Q: The target is a peptidyl-prolyl cis-trans isomerase from Myxococcota, possibly one domain of it.

Target sequence: MPTCPSPRPWSLLAALLVGCVFVPPPPLPEEIAAMEAAKAARKSGRPQAPGEAGAEEGGGGGTEIAFKKGDAAPEGMTAAQVRAYAVAQGDPEAGEFTLEEALAGLPGRPDDALWVLFKTPRGVLECELEVERTPKTIANFVGLARGLRPWYDKASDAWVKRPYYDNTTFHRVIPGFMVQAGDPTGTGLGNPGYVIEDEIDPELIHDAPGVLSMANRGPNTGSAQFFITLNPTPHLDGKHTVFGHCNDAAMRLADDIALVPRDANDKPRDPELLNSVEIVRRPRVR

Starting minibinder: MSENEEIMKGFVEFLELVFPGKLTDELKEYMLEFAKENDPEDLFDDEEFLEILEDFYEKELKDDIMTRVDSREQLKKFFENLFIYFLKRFVR

Computed backbone of the complex, before any changes:
């Protein structure tokens, strides 16, 4: 048997990899089906319907899209179409949930900084929210976290008002890149029944670890899933709404979450829990 | 084995952690051979490596919006950032 690695930095990595042999568990059948459905949806834009077989683009009415209840949100919607999509899904807010509604009853002063506390068994990840530059994203995120924004629950076939993020997971983690959460199903396919428009600001970019940003499926398809960067990710700039920045302690916890054993789809083998998401006001630091 | 080769071997092992079961033998073998004669930091200026990296991207990364890039320069930068992270976290 080779001796334990020396204290040299690269020898430490080799010892960790050798000593931490992990075999990702095979994906569950429902995970495979979800992955295949997601791949098919991305490549074709939608499952083919009767009468659309063989057509390259079945949307002959591409200039005027009528949304139906239950349709997946298409990529590249305009802001007006995002609202029309929400209405078509039966969104009780008609795509118009406000920051005032999201902050209703929250203690503190209106000009205080807004912080998110991601409560996990490993500790609390704390990030400051970008309220002024991303007000629609903050309204949505805060409203879902506090259970004030209605969301569509497929299990009950109803729009409900309860904390969306409670008892969820970091369902996708990639060391050196990011950790992703905000899907109650844990599959990566979960959403609240609507989408929001992107709020891209040229000064809110993925230039550091600890950037809190919205996951999506293309332009104007963000909703509830979010990620925290572990490293600069400039290829995401202009494509994902940056809506917060996490402190150094949060970054250390996020790094630990990313290094757990995971399967071939980057899902942790043992669930990495997000127990709850709390919103608090704090005095601004000068 | 040289220090460069040990660093590159560590980086290959890190990439196997980042992309489990996805790295091609061609990518791994090229990286390990490169470090025999070259500084690992020069890998990202090597045209043949970038071509191999683009083939890997085409197979494994392009269909995921989170790893989708718009250019070779963004792809190069994505992997350079992974190398920087690896060095900071595991080589220091």

A: All structures and outcomes here are computer predictions, with no binding measurements behind them.

Q: The binder's Ile65 sits in a loop and rests against the target's Arg217. What does Ile65→Pro do?

A: It is computed to be unfavorable, so the starting design remains the running best. Proline only grazes the target's Leu236, and the binder shifts. Its Tyr85 and Phe90 gain packing on the target's Asp255 and Leu259, but its Leu17 leaves the target's Pro175. Proline's short, rigid ring probably cannot reproduce isoleucine's fit against Arg217.

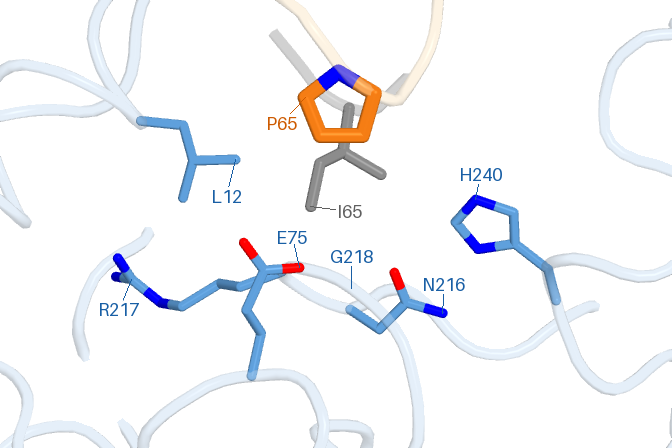
Ile65→Pro near the target's Asn216, Arg217 and Gly218, with the old side chain gray, the new one orange and target residues blue. The close-ups each come from a single predicted structure, whose polar contacts are dashed; a bond that most other predictions lack is treated as absent in the text.

Q: In the binder's first helix, Val18 makes a backbone hydrogen bond to the target's Arg262. What about Val18→Gln?

A: This replacement is computed to be strongly unfavorable, and no reliable binding arrangement emerges. Glutamine could make the same backbone bond, so that contact does not explain the result. A longer, polar side chain may fit poorly where a compact, nonpolar one sat.

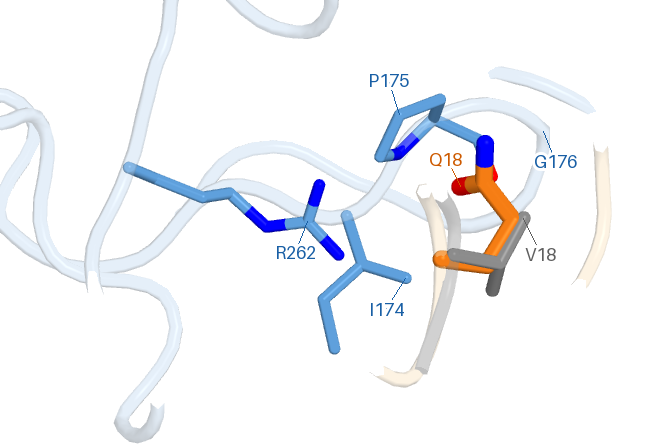
Val18→Gln overlaid on the earlier pose, near the target's Pro175 and Arg262.

Q: Tyr85, in the binder's fifth helix, lies against the target's Gly176 and Asn231 and hydrogen-bonds to its Asp255. How does Tyr85→Glu fare?

A: The computed effect is very unfavorable, leaving the binder's placement uncertain. Glutamate lacks the ring that covers Gly176 and Asn231, and it would probably put a negative charge near Asp255, a partner better suited to tyrosine's hydroxyl.

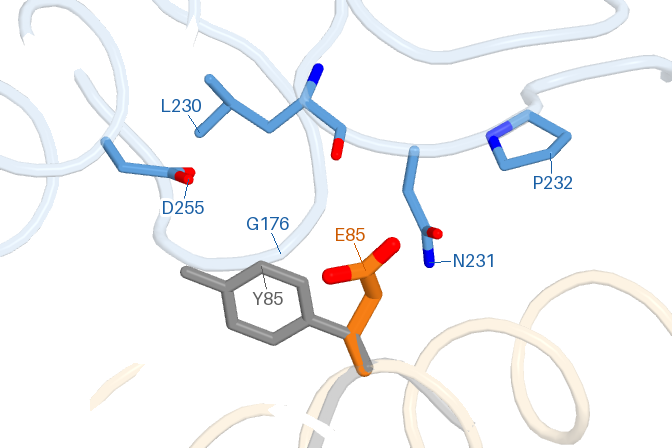
Tyr85→Glu overlaid on the earlier pose, near the target's Gly176, Asn231 and Asp255.

Q: Back at the binder's Ile65, which leans on the target's Arg217, what happens with Ile65→Leu?

A: That is computed to be highly unfavorable, with no dependable model of the complex. Leucine matches isoleucine in size and greasiness but branches one carbon farther from the backbone. The position therefore seems to need a particular shape as well as hydrophobic character.

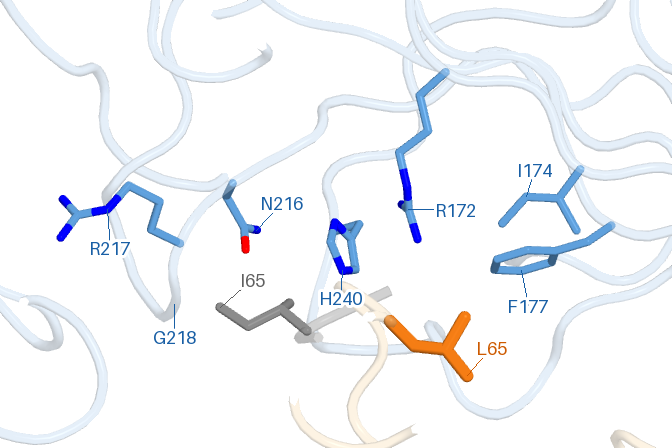
Ile65→Leu overlaid on the earlier pose, near the target's Ile174, Arg217 and His240.

Q: The binder's loop residue Met66 nestles against the target's Phe177, Met178 and Phe227, with a backbone hydrogen bond to its His235. What comes of Met66→Trp?

A: A strongly unfavorable change is computed, and the binder finds no convincing position. Methionine is slender and flexible, able to follow the contours of a hydrophobic pocket. Tryptophan's broad, rigid rings probably cannot.

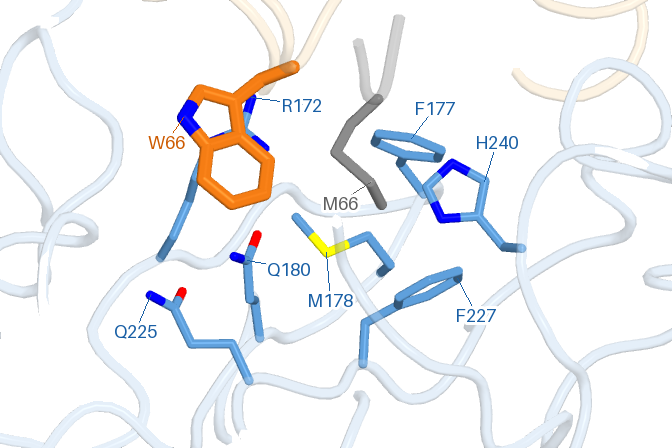
Met66→Trp overlaid on the earlier pose, near the target's Phe177, Met178 and Phe227.

Q: Phe78, in the binder's fifth helix, contacts the target's Phe177 and His235. And Phe78→Asn?

A: It is computed to be very unfavorable, with the docking left unresolved. A small polar amide likely cannot replace a phenyl ring against these aromatic side chains, and asparagine also tends to weaken helices.

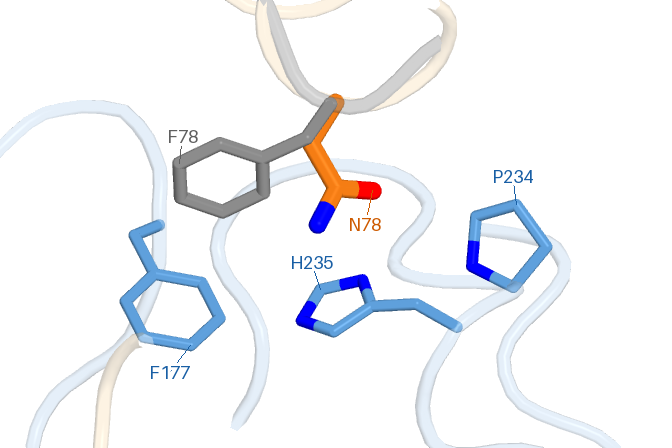
Phe78→Asn overlaid on the earlier pose, near the target's Phe177, Pro234 and His235.

Q: Pro20, in a binder loop, just brushes the target's Arg262. What does Pro20→Met bring?

A: This replacement is computed to be favorable, and the design becomes the running best. The binder shifts, and methionine settles against Arg262. Arginine has a hydrocarbon stretch beneath its charged tip, which the longer side chain can probably cover better. Removing proline may also relax the loop.

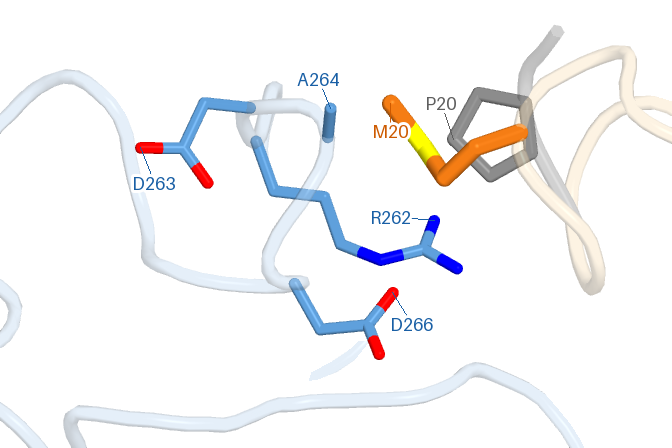
Pro20→Met near the target's Arg262, Asp263 and Ala264.

Q: Lys59, in the binder's fourth helix, has no consistent partner on the target. What is the effect of Lys59→Glu?

A: The change is computed to be favorable and joins Met20 in the running best. Glu59 itself only skims the target's Lys39, but the binder repositions and its Glu60 forms a salt bridge with that lysine. The binder's Glu13 and Lys22 also meet the target's Val23 and Met35, respectively, while its Thr67 loses packing on the target's Phe177. The benefit may be indirect, with a more negative helix suiting the target's positively charged one.

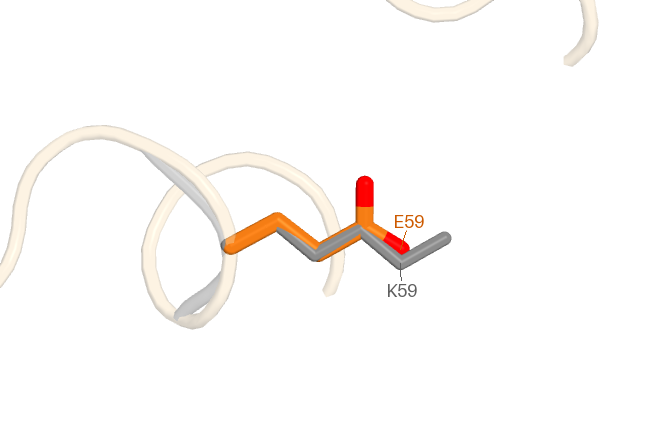
Lys59→Glu with the old binder overlaid on the new pose and no target residue close enough to be drawn.

Q: The binder's loop residue Asp70 forms a salt bridge with the target's Lys239, while lying near its similarly charged Glu52. How about Asp70→Trp?

A: The computed outcome is strongly unfavorable. Tryptophan lies against the target's His235, but the bridge to Lys239 is gone. The binder moves, and its Glu13, Lys22 and Glu60 lose their target contacts. The charge pair and the positioning it supports seem to matter more than added bulk or relief from repulsion.

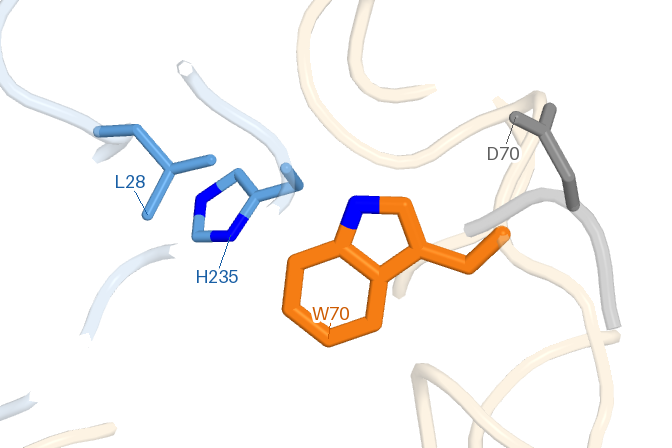
Asp70→Trp near the target's Leu28 and His235, with the old binder overlaid on the new pose.

Q: In the running best, the binder's Ile65 still rests on the target's Arg217. What does Ile65→Val give?

A: It is computed to be unfavorable. In a shifted arrangement, valine contacts the target's Gln48 instead, and the binder's Glu13 and Lys22 lose their partners. Valine keeps the branch near the backbone but is a carbon shorter. Together with proline and leucine, this suggests that both isoleucine's reach and its shape count.

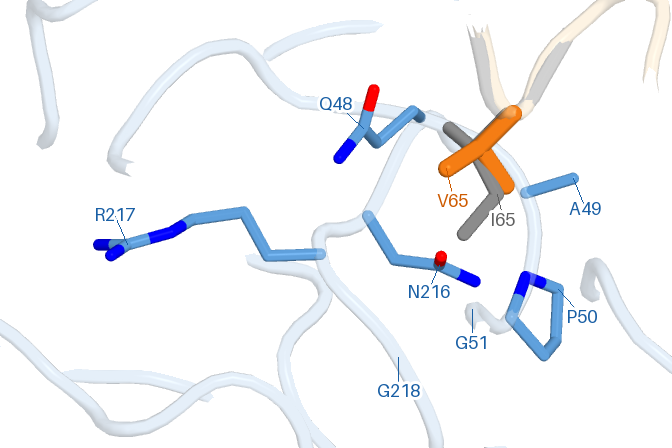
Ile65→Val near the target's Gln48, Asn216 and Arg217.

Q: Glu60, in the binder's fourth helix, pairs with the target's Lys39. What about Glu60→Asp?

A: An unfavorable effect is computed. The salt bridge survives, but the binder shifts, its Met20 gaining contact with the target's Asp263 and its Glu13 leaving the target's Val23. The contacts give no clear explanation. Aspartate's shorter reach may strain the arrangement, and it suits a helix less well.

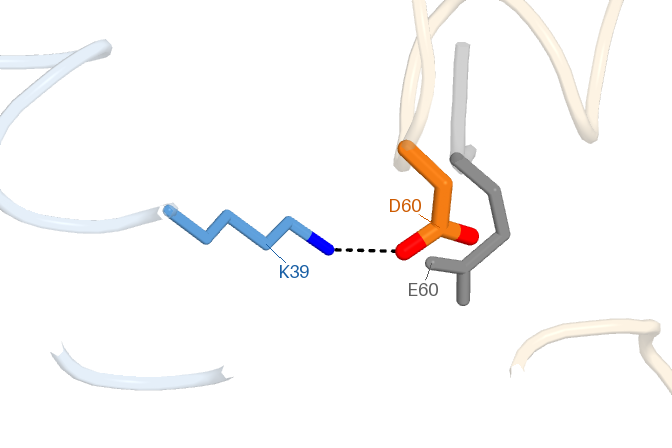
Glu60→Asp beside the target's Lys39.

Q: Gln74, in the binder's fifth helix, lies against the target's His235. How does Gln74→Lys turn out?

A: It is computed to be highly unfavorable. Lysine finds no lasting partner, and the binder moves. Although its Met20 reaches the target's Asp263, its Glu13, Lys22 and Glu60 lose their contacts. A neutral amide probably sits more comfortably on His235 than a positive charge, particularly with the target's Lys239 in the same region.

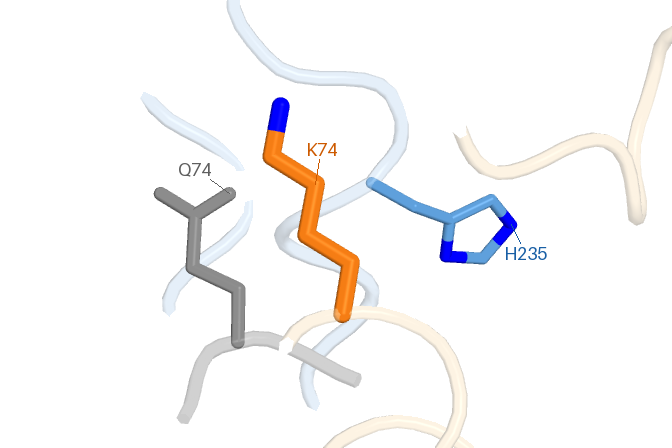
Gln74→Lys beside the target's His235.

Q: The binder's Leu82, in the same helix, covers the target's Gly176. What follows from Leu82→Glu?

A: The replacement is computed to be very unfavorable, and no trustworthy binding mode appears. Glycine has no side chain, so leucine can lie close against the target's backbone. Glutamate would likely bury a charge there with nothing to balance it.

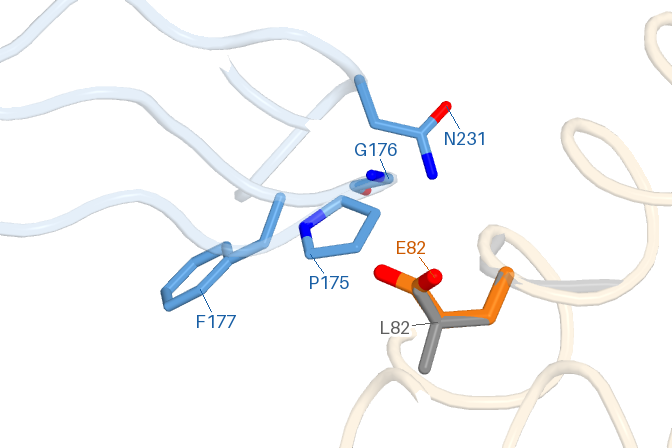
Leu82→Glu overlaid on the earlier pose, near the target's Pro175, Gly176 and Phe177.

Q: Thr67, in a binder loop, makes only glancing contact with the target's Phe177 and His235. What does Thr67→Tyr do?

A: The computed effect is favorable, so Tyr67 is carried into the running best alongside Met20 and Glu59. Tyrosine packs against Phe177, its ring probably covering nonpolar surface that threonine could hardly reach. The binder's Arg68 also gains a backbone hydrogen bond to the target's Lys239, and its Met20 now contacts the target's Asp263.

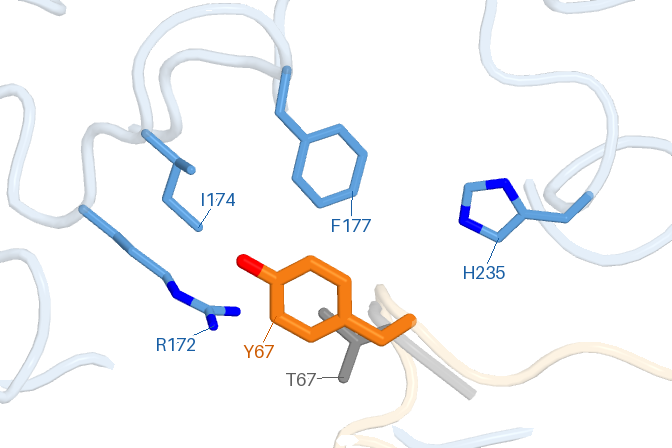
Thr67→Tyr near the target's Ile174, Phe177 and His235.

Q: Next door, the binder's Met66 still contacts the target's Phe177, Met178 and Phe227, with its backbone bond to His235. And Met66→His?

A: That is computed to be strongly unfavorable. Histidine keeps the backbone bond and the Phe177 contact but loses Met178 and Phe227. As the binder shifts, its Glu60 and Ile65 part from the target's Lys39 and Arg217. As with tryptophan, a rigid ring seems a poor substitute for a flexible chain, and histidine is more polar too.

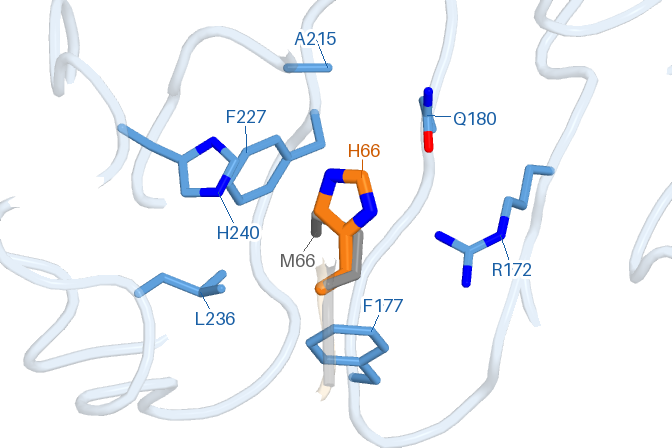
Met66→His near the target's Phe177, Phe227 and His240.

Q: Phe90, near the end of the binder's fifth helix, rests on the target's Leu259. What happens with Phe90→Val?

A: It is computed to be about neutral, and the running best keeps Phe90. Valine only brushes the target's Leu16, while the binder's Arg89 gains a salt bridge to the target's Asp255. The new pairing may offset the lost packing, or the ring may contribute little.

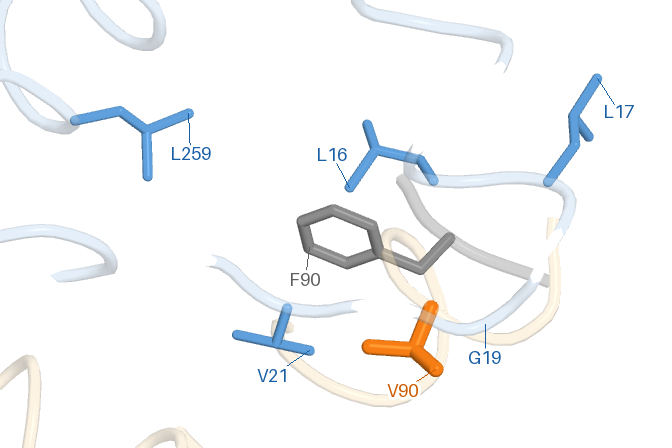
Phe90→Val near the target's Leu16 and Leu259.

Q: Which design is best overall?

A: The one carrying Pro20→Met + Lys59→Glu + Thr67→Tyr. It is computed to be far more favorable than the start, with a confidently modelled interface.

Final sequence: MSENEEIMKGFVEFLELVFMGKLTDELKEYMLEFAKENDPEDLFDDEEFLEILEDFYEEELKDDIMYRVDSREQLKKFFENLFIYFLKRFVR

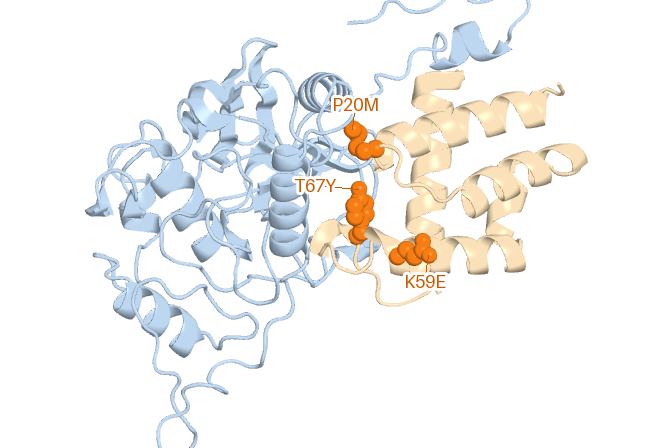
The final complex, with the target pale blue, the binder pale orange and the side chains that differ from the start as orange spheres.

Q: What does this target want from a binder?

A: The predictions favor closely fitted hydrophobic and aromatic side chains at the center. The binder's flexible Met66 reaches the target's Phe177, Met178 and Phe227, while the rings of its Tyr67 and Phe78 also meet Phe177. Its Leu82 and Tyr85 cover the target's Gly176, with the tyrosine hydrogen-bonding to Asp255. The binder's Ile65 suits the target's Arg217, and its neutral Gln74 suits His235.

Around that center, they favor compact Val18 and long, nonpolar Met20 by the target's Arg262, Asp70 facing its Lys239, and glutamates at binder positions 59 and 60 toward its Lys39. Binder position 90 tolerates a smaller hydrophobic residue.

They argue against negative charge at binder positions 82 and 85, lysine at 74, polar amides at 18 and 78, rigid rings at 66 and trading the salt bridge at 70 for bulk. Even conservative replacements of Ile65 and Glu60 are predicted to weaken the design.